# Designing a minibinder against the molybdopterin synthase sulfur carrier subunit

A glycine ends the flexible tail of our target, the molybdopterin synthase sulfur carrier subunit, and carries the sulfur used to make the molybdenum cofactor. The binder is a helical protein of 89 residues.

Target: MKVTVLLFAALREAAGTSELELELADGTTISGLISRLERDHPGLAAHLPHAKPAVNRRLVDGATILHDGDEVAFLPPVGGG

Starting binder: ESEVFDIIIDMLERIERLIREAGDDEEIVELYKELRRMANILLRIAENNDDDDNEAIRVMIRVLIREIAKLYRKLIRRRRRRRRRRRRQ

Computed backbone of the complex, before any changes:
Amino acid sequence: MKVTVLLFAALREAAGTSELELELADGTTISGLISRLERDHPGLAAHLPHAKPAVNRRLVDGATILHDGDEVAFLPPVGGG
Amino acid sequence: ESEVFDIIIDMLERIERLIREAGDDEEIVELYKELRRMANILLRIAENNDDDDNEAIRVMIRVLIREIAKLYRKLIRRRRRRRRRRRRQ
Repeated sequence: MKVTVLLFAALREAAGTSELELELADGTTISGLISRLERDHPGLAAHLPHAKPAVNRRLVDGATILHDGDEVAFLPPVGGG
Repeated sequence: ESEVFDIIIDMLERIERLIREAGDDEEIVELYKELRRMANILLRIAENNDDDDNEAIRVMIRVLIREIAKLYRKLIRRRRRRRRRRRRQ
């Protein structure tokens, strides 16, 4: 399946791009996507743990399953909670 | 409540005007498009979420405003450089 990943601010700077298109195994979760992004772009490892994921403009968690055509945005870090 | 998004829209409109006045710079136009996309995403997230996520949304809005301010400062610096070059004409 294909997903579009949107990167902003420090994530964009660390990855060198604001947008990635990735092909993932069916059933891949947000957590799985994060692991793939950190492997492909080691500079993201310092930032992704603090970023908040959104799928199709809804905040989600790491267990959320991705589907073909999903738009995944990693938004700037959230303060304590 | 919606006042923060009104401020964000106003800031983006001011940036758009500066881009039109200064002529297009590919780097600046790309950054503007990114920030407009981020603003649209955050607005939609705010519309879809209950109060439980308000702190997270507020932090994300602060980062958005900071990034918009950074773009504005970059535009002003480039505008000052162009004004110095025009003085020699």

All structures and effects on binding here are computed, so treat them as plausible estimates rather than measurements. Each candidate adds mutations to the best design so far and is compared with it. At the outset, the binder has no reliable placement on the target.

## Helices 2 and 3 of the binder

Problem: What follows from R to V at position 37 in helix 2 and V to T at position 59 in helix 3?

Solution: The candidate comes out about level in the prediction. Neither version settles into a trustworthy position, so there are no contacts to interpret, and the starting design stays.

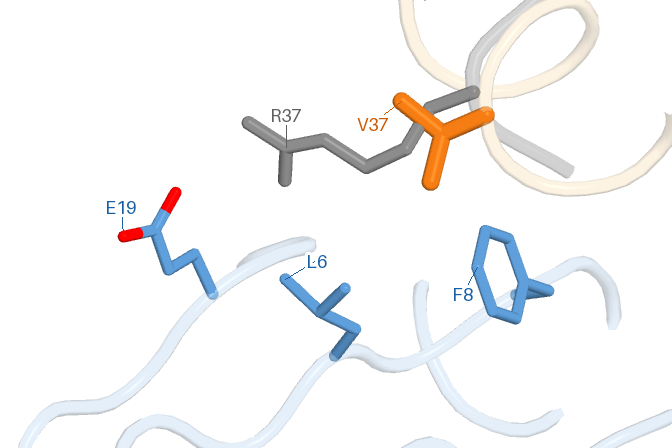
R to V at position 37 near target L6, F8 and E19, with the old side chain gray, the new one orange and target residues blue. Each close-up shows one of several predicted models, with close polar atoms joined by dashes; the description keeps to bonds found in a majority of the models.

Problem: What about M to K at position 38 in helix 2 and K to Y at position 70 in helix 3?

Solution: This pair is predicted to diminish binding and is dropped. The binder's placement remains uncertain, so contacts cannot tell us why.

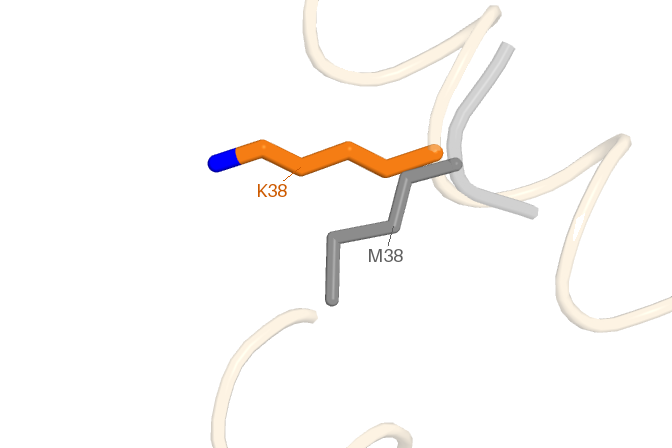
M to K at position 38, with the old binder overlaid on the new pose and no target residue near enough to draw.

Problem: How does the binder fare with I to F at position 41 and V to S at position 63, again in helices 2 and 3?

Solution: It comes out ahead in the prediction, and both mutations are kept. A credible interface appears, with binder F41 nestled among target L6, F8, R57, A73 and L75, and binder S63 against target V78. An aromatic ring suits that largely nonpolar patch, though either mutation may contribute.

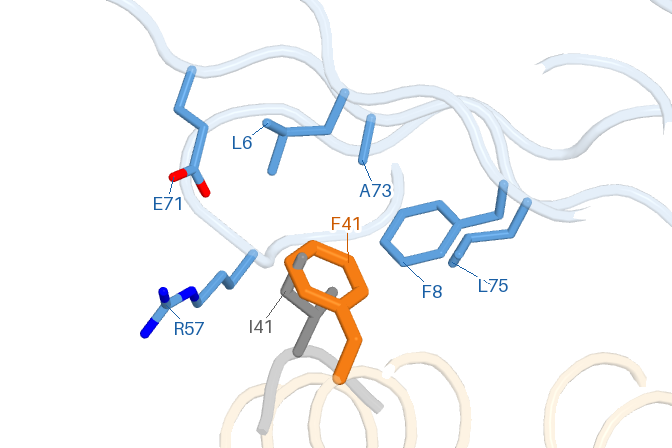
I to F at position 41 among target L6, F8, R57, A73 and L75.

Problem: What happens with F to H at position 41 and A to I at position 56 in helix 3?

Solution: We expect a weaker binder, and the reliable placement is lost. Histidine is more polar than phenylalanine and may suit the patch around target L6 and L75 poorly. Isoleucine also adds bulk where alanine only grazed target K52. Neither is kept.

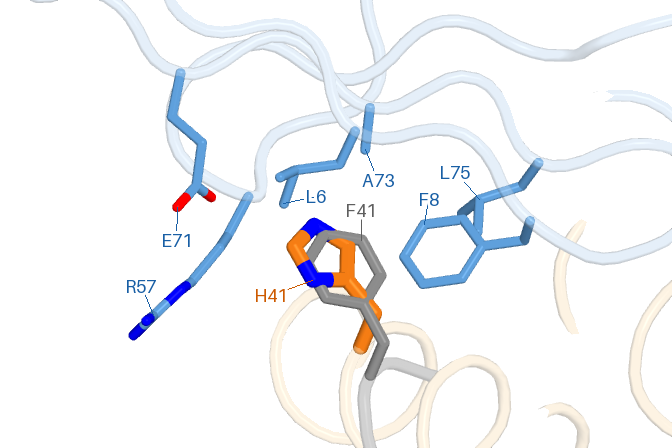
F to H at position 41 beside target L6, F8, A73 and L75.

Problem: Next come I to Q at position 45 and L to Y at position 64. What do they do?

Solution: The candidate falls far behind in the prediction and is discarded. Binder I45 lay against target R57 and binder L64 against target V78, but now no dependable interface forms. A polar amide or a bulky phenol may disrupt these snug contacts.

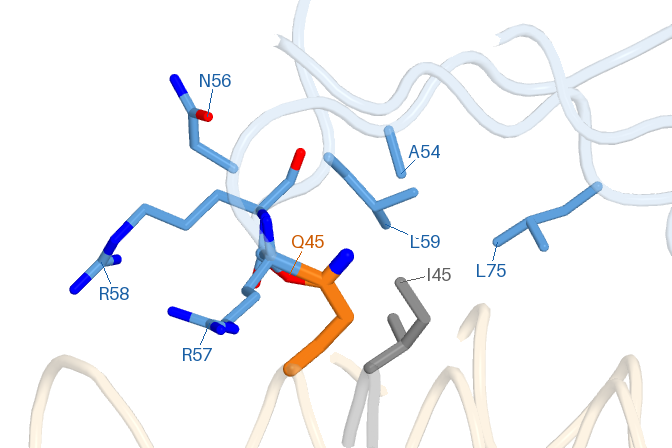
I to Q at position 45 near target R57, L59 and L75.

## Facing the target's first loop and tail

Problem: What is the effect of E to D at position 34 and M to Y at position 38, a turn apart in helix 2?

Solution: Together they are predicted to boost binding, and both carry forward. Binder D34 keeps the glutamate's hydrogen bond to the backbone of target A9 and its salt bridge with target R12, and now also rests against that arginine. Like methionine, binder Y38 touches target F8 and V78, but it adds L75 and P76, hydrogen bonding to the proline's backbone. A broad ring with a polar tip plausibly suits this mixed surface.

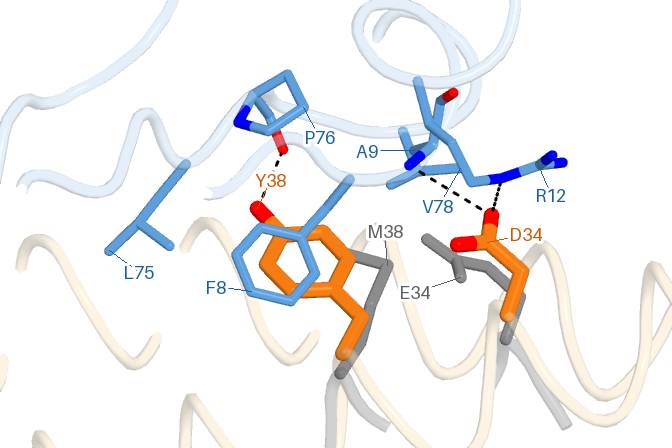
M to Y at position 38 and E to D at position 34, with target F8, A9, R12, L75, P76 and V78.

Problem: Within helix 3, what comes of M to L at position 60 and R to E at position 62?

Solution: A stronger binder is expected, so both are retained. The contacts offer little explanation: leucine lies against target L75 as methionine did, and position 62 has no lasting target contact in either form.

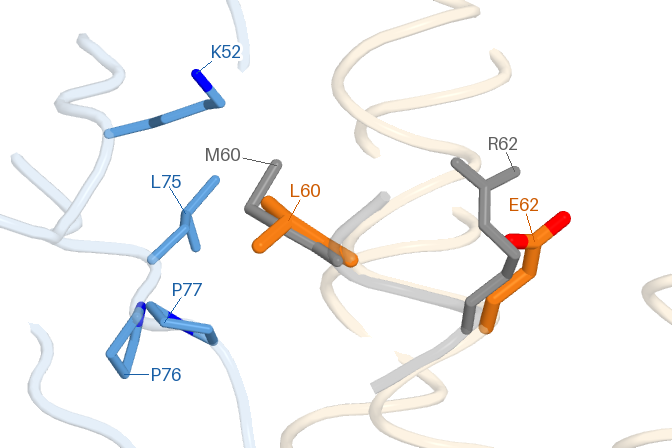
M to L at position 60 and R to E at position 62, with target K52, L75, P76 and P77.

## The interface and its surroundings

Problem: Do I to V at position 8 in helix 1 and R to E at position 83 in helix 3 matter?

Solution: Predicted binding hardly changes, and neither is adopted. Neither position steadily touches the target. Elsewhere, binder S63 gains contact with target P77, while binder D34 loses its hydrogen bond to target A9 and nears the like-charged target E13.

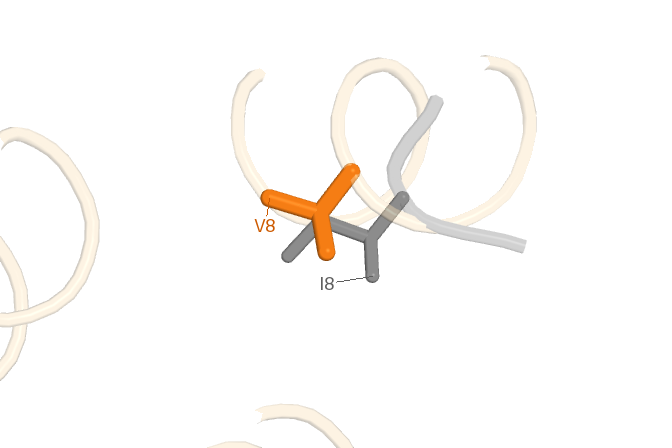
I to V at position 8, with no target residue close enough to show.

Problem: What about D to E at position 53 and A to V at position 56, early in helix 3?

Solution: The prediction is roughly a tie, leaving the best design so far in place. Position 53 loses contact with target L59, while the larger binder V56 reaches it and still touches target K52. One may compensate for the other.

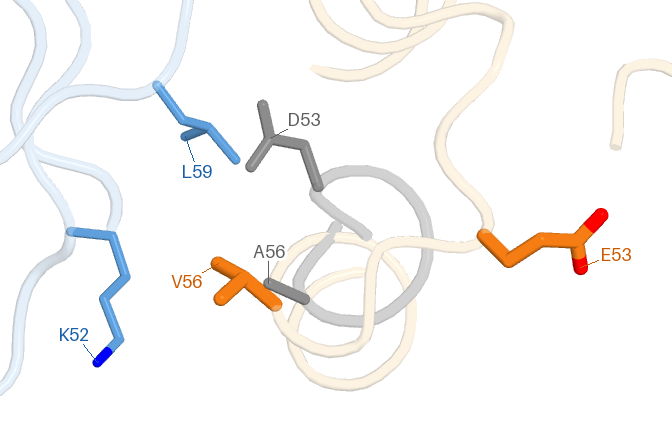
A to V at position 56 and D to E at position 53, beside target K52 and L59.

Problem: How do D to V at position 34 and I to V at position 45 play out in helix 2?

Solution: We expect a similar binder, and neither is kept. Binder V34 still leans on target R12, but its side chain cannot hydrogen bond to target A9. Binder V45 retains target R57 and L75 and adds L59. An acid at position 34 therefore seems dispensable here.

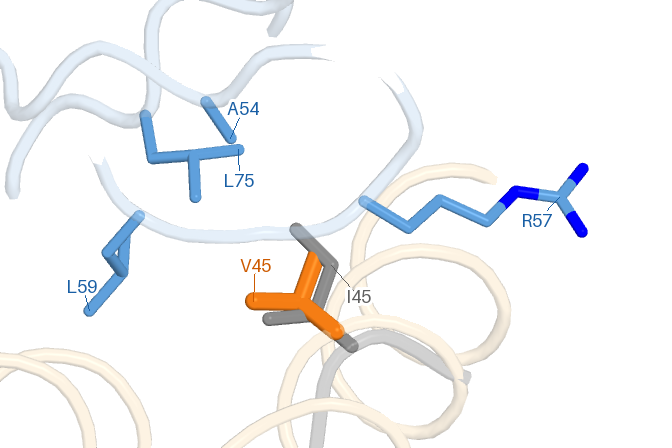
I to V at position 45 near target A54, R57, L59 and L75.

Problem: Consider N to A at position 49, in the loop after helix 2, with V to E at position 59. What results?

Solution: The pair leaves predicted binding about unchanged and is set aside. Alanine gives up the asparagine's hydrogen bonds to the backbone of target R57 and L59, while binder E59 merely brushes target K52. Those bonds do not appear essential.

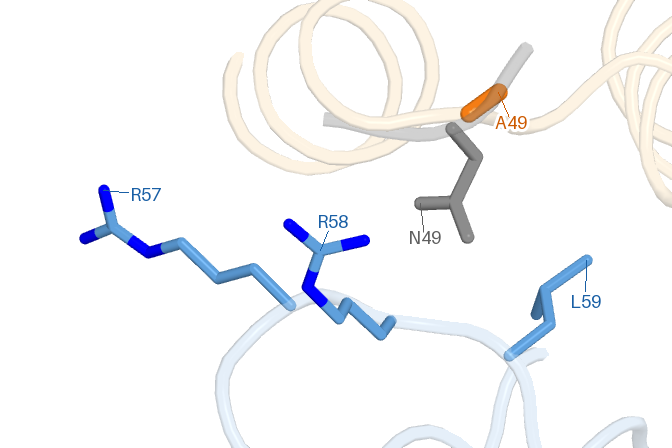
N to A at position 49 beside target R57, R58 and L59.

Problem: What happens in helix 3 with D to L at position 53 and S to Y at position 63?

Solution: They are predicted to diminish binding sharply and are dropped. Binder L53 still touches target L59, but binder Y63 trades the serine's hydrogen bond to the backbone of target V78 for contact with P76 and P77. Binder Y38 loses V78 too, and binder A56 and I57 lose target K52 and L59, respectively. The large ring may be displacing the tail, although it is not tested alone.

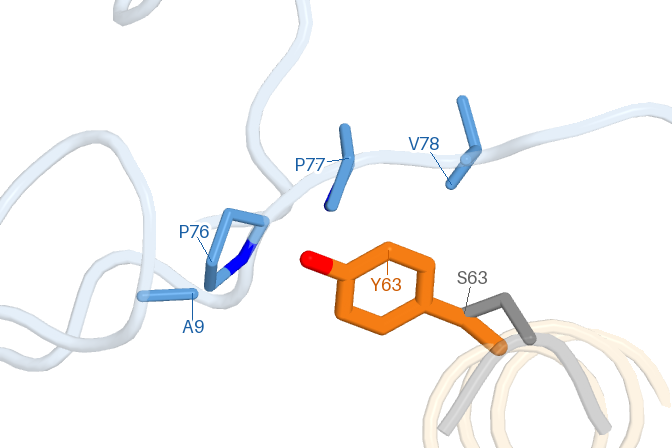
S to Y at position 63 with target A9, P76, P77 and V78.

Problem: How do R to Y at position 37 and E to A at position 67 compare?

Solution: This candidate comes out about even in the prediction and is not taken up. Binder Y37 stays against target F8, shedding both a hydrogen bond to the backbone of target L7 and a positive charge close to target R12. That loss and that relief may cancel. Binder A67 keeps target V78 but no longer reaches G79.

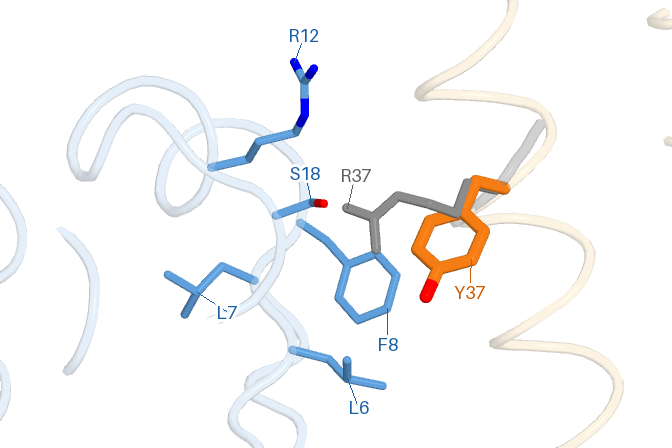
R to Y at position 37 near target L7, F8, R12 and S18.

## The rim of the interface

Problem: What follows from N to S at position 49 and K to Y at position 70?

Solution: Binding is expected to stay much the same, so neither carries forward. Serine loses the hydrogen bonds to the backbone of target R57 and L59, though binder N48 picks up the one to R57. Binder Y70 finds no steady partner, where lysine skimmed target G81.

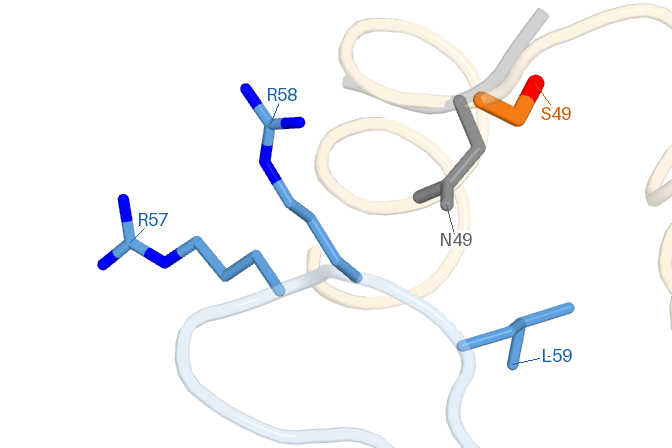
N to S at position 49 beside target R57, R58 and L59.

Problem: What if E to D at position 30 in helix 2 accompanies K to Y at position 70?

Solution: The candidate comes out far ahead in the prediction, and both mutations are kept. Binder D30 preserves the salt bridge with target R12, and binder Y70 now lies against target G81. Binder S63 gains target P77, while binder N49 and I57 let go of target L59. The shorter acid may help seat the binder so the ring meets the tail. Because the same tyrosine brought no gain in earlier pairings, it cannot simply take the credit.

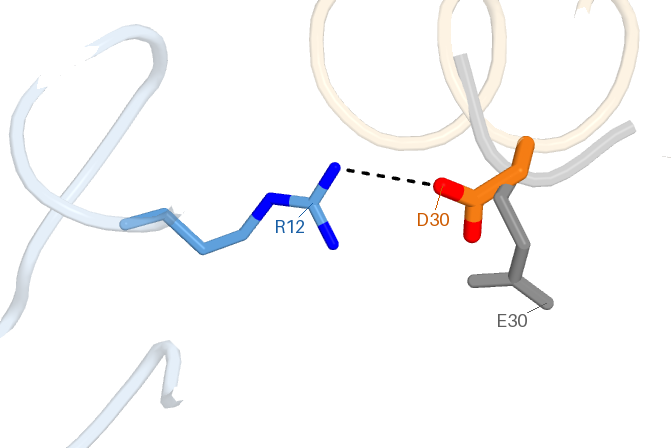
E to D at position 30 beside target R12.

Problem: What is the effect of I to V at position 45 with D to N at position 50 in the loop?

Solution: We expect a weaker binder, so both are dropped. Binder V45 keeps target R57 and L59 and adds L75, while position 50 has no steady target contact either way. These contacts do not explain the decline, and the same valine was tolerated earlier.

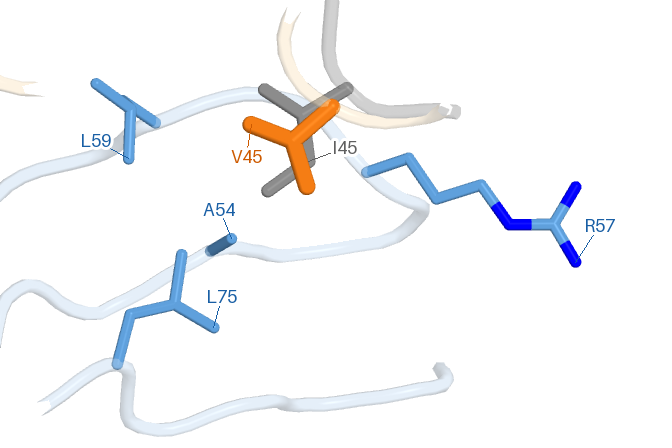
I to V at position 45 with target A54, R57, L59 and L75.

Problem: What comes of D to G at position 24, in the loop before helix 2, with D to E at position 53?

Solution: The pair is predicted to diminish binding greatly and is discarded. Binder E53 only grazes target R58 and L59, where aspartate rested on L59, but this mutation was tolerated before. Position 24 makes no lasting target contact, so glycine might act by loosening the binder's own loop. The cause remains uncertain.

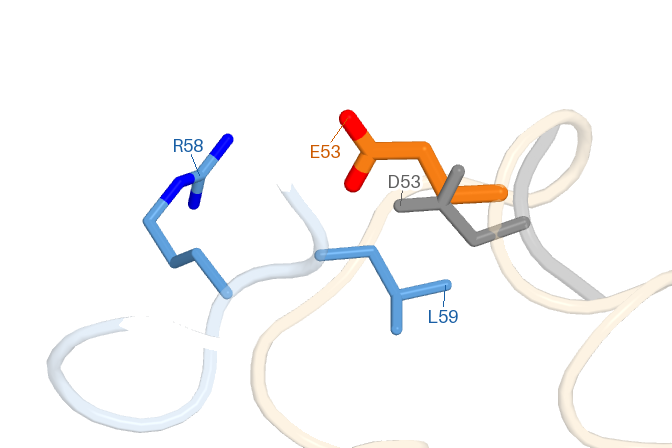
D to E at position 53 near target R58 and L59.

## The whole interface

The best design overall is the candidate that introduced binder D30 and Y70, and it also carries D34, Y38, F41, L60, E62 and S63. It has a confidently modelled interface and is expected to be a much stronger binder than the start.

Final binder: ESEVFDIIIDMLERIERLIREAGDDEEIVDLYKDLRRYANFLLRIAENNDDDDNEAIRVLIESLIREIAYLYRKLIRRRRRRRRRRRRQ

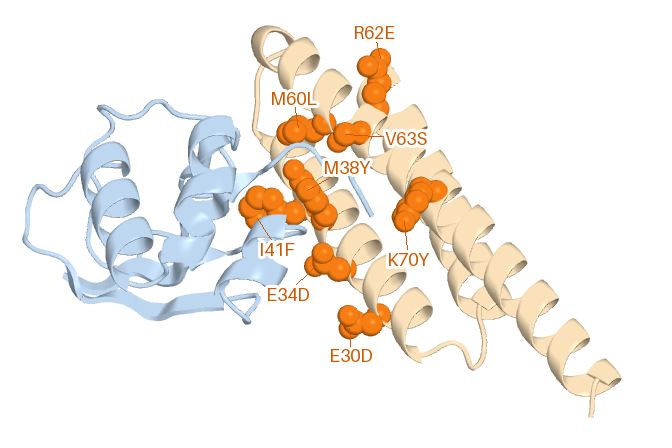
The final complex, with the target pale blue, the binder pale orange and side chains that differ from the start as orange spheres.

The predictions favor an aromatic center on helix 2: binder F41 on the patch formed by target L6, F8, A73 and L75, and binder Y38 spanning target F8 and the tail while hydrogen bonding to P76. Aliphatic side chains flank it, with binder I45 on target R57 and L59, binder L60 on target L75, and binder L64 on target V78.

At the edges, they favor short acids at binder positions 30 and 34 facing target R12, although position 34 tolerates valine. Along the target's tail, they favor a small hydrogen-bonding serine at binder position 63 and, alongside binder D30, a tyrosine at 70 against target G81.

They argue against polar replacements at binder positions 41 and 45, bulky rings at 63 and 64, and perhaps glycine at 24. Every mutation was tried in a pair, so these preferences remain inferences.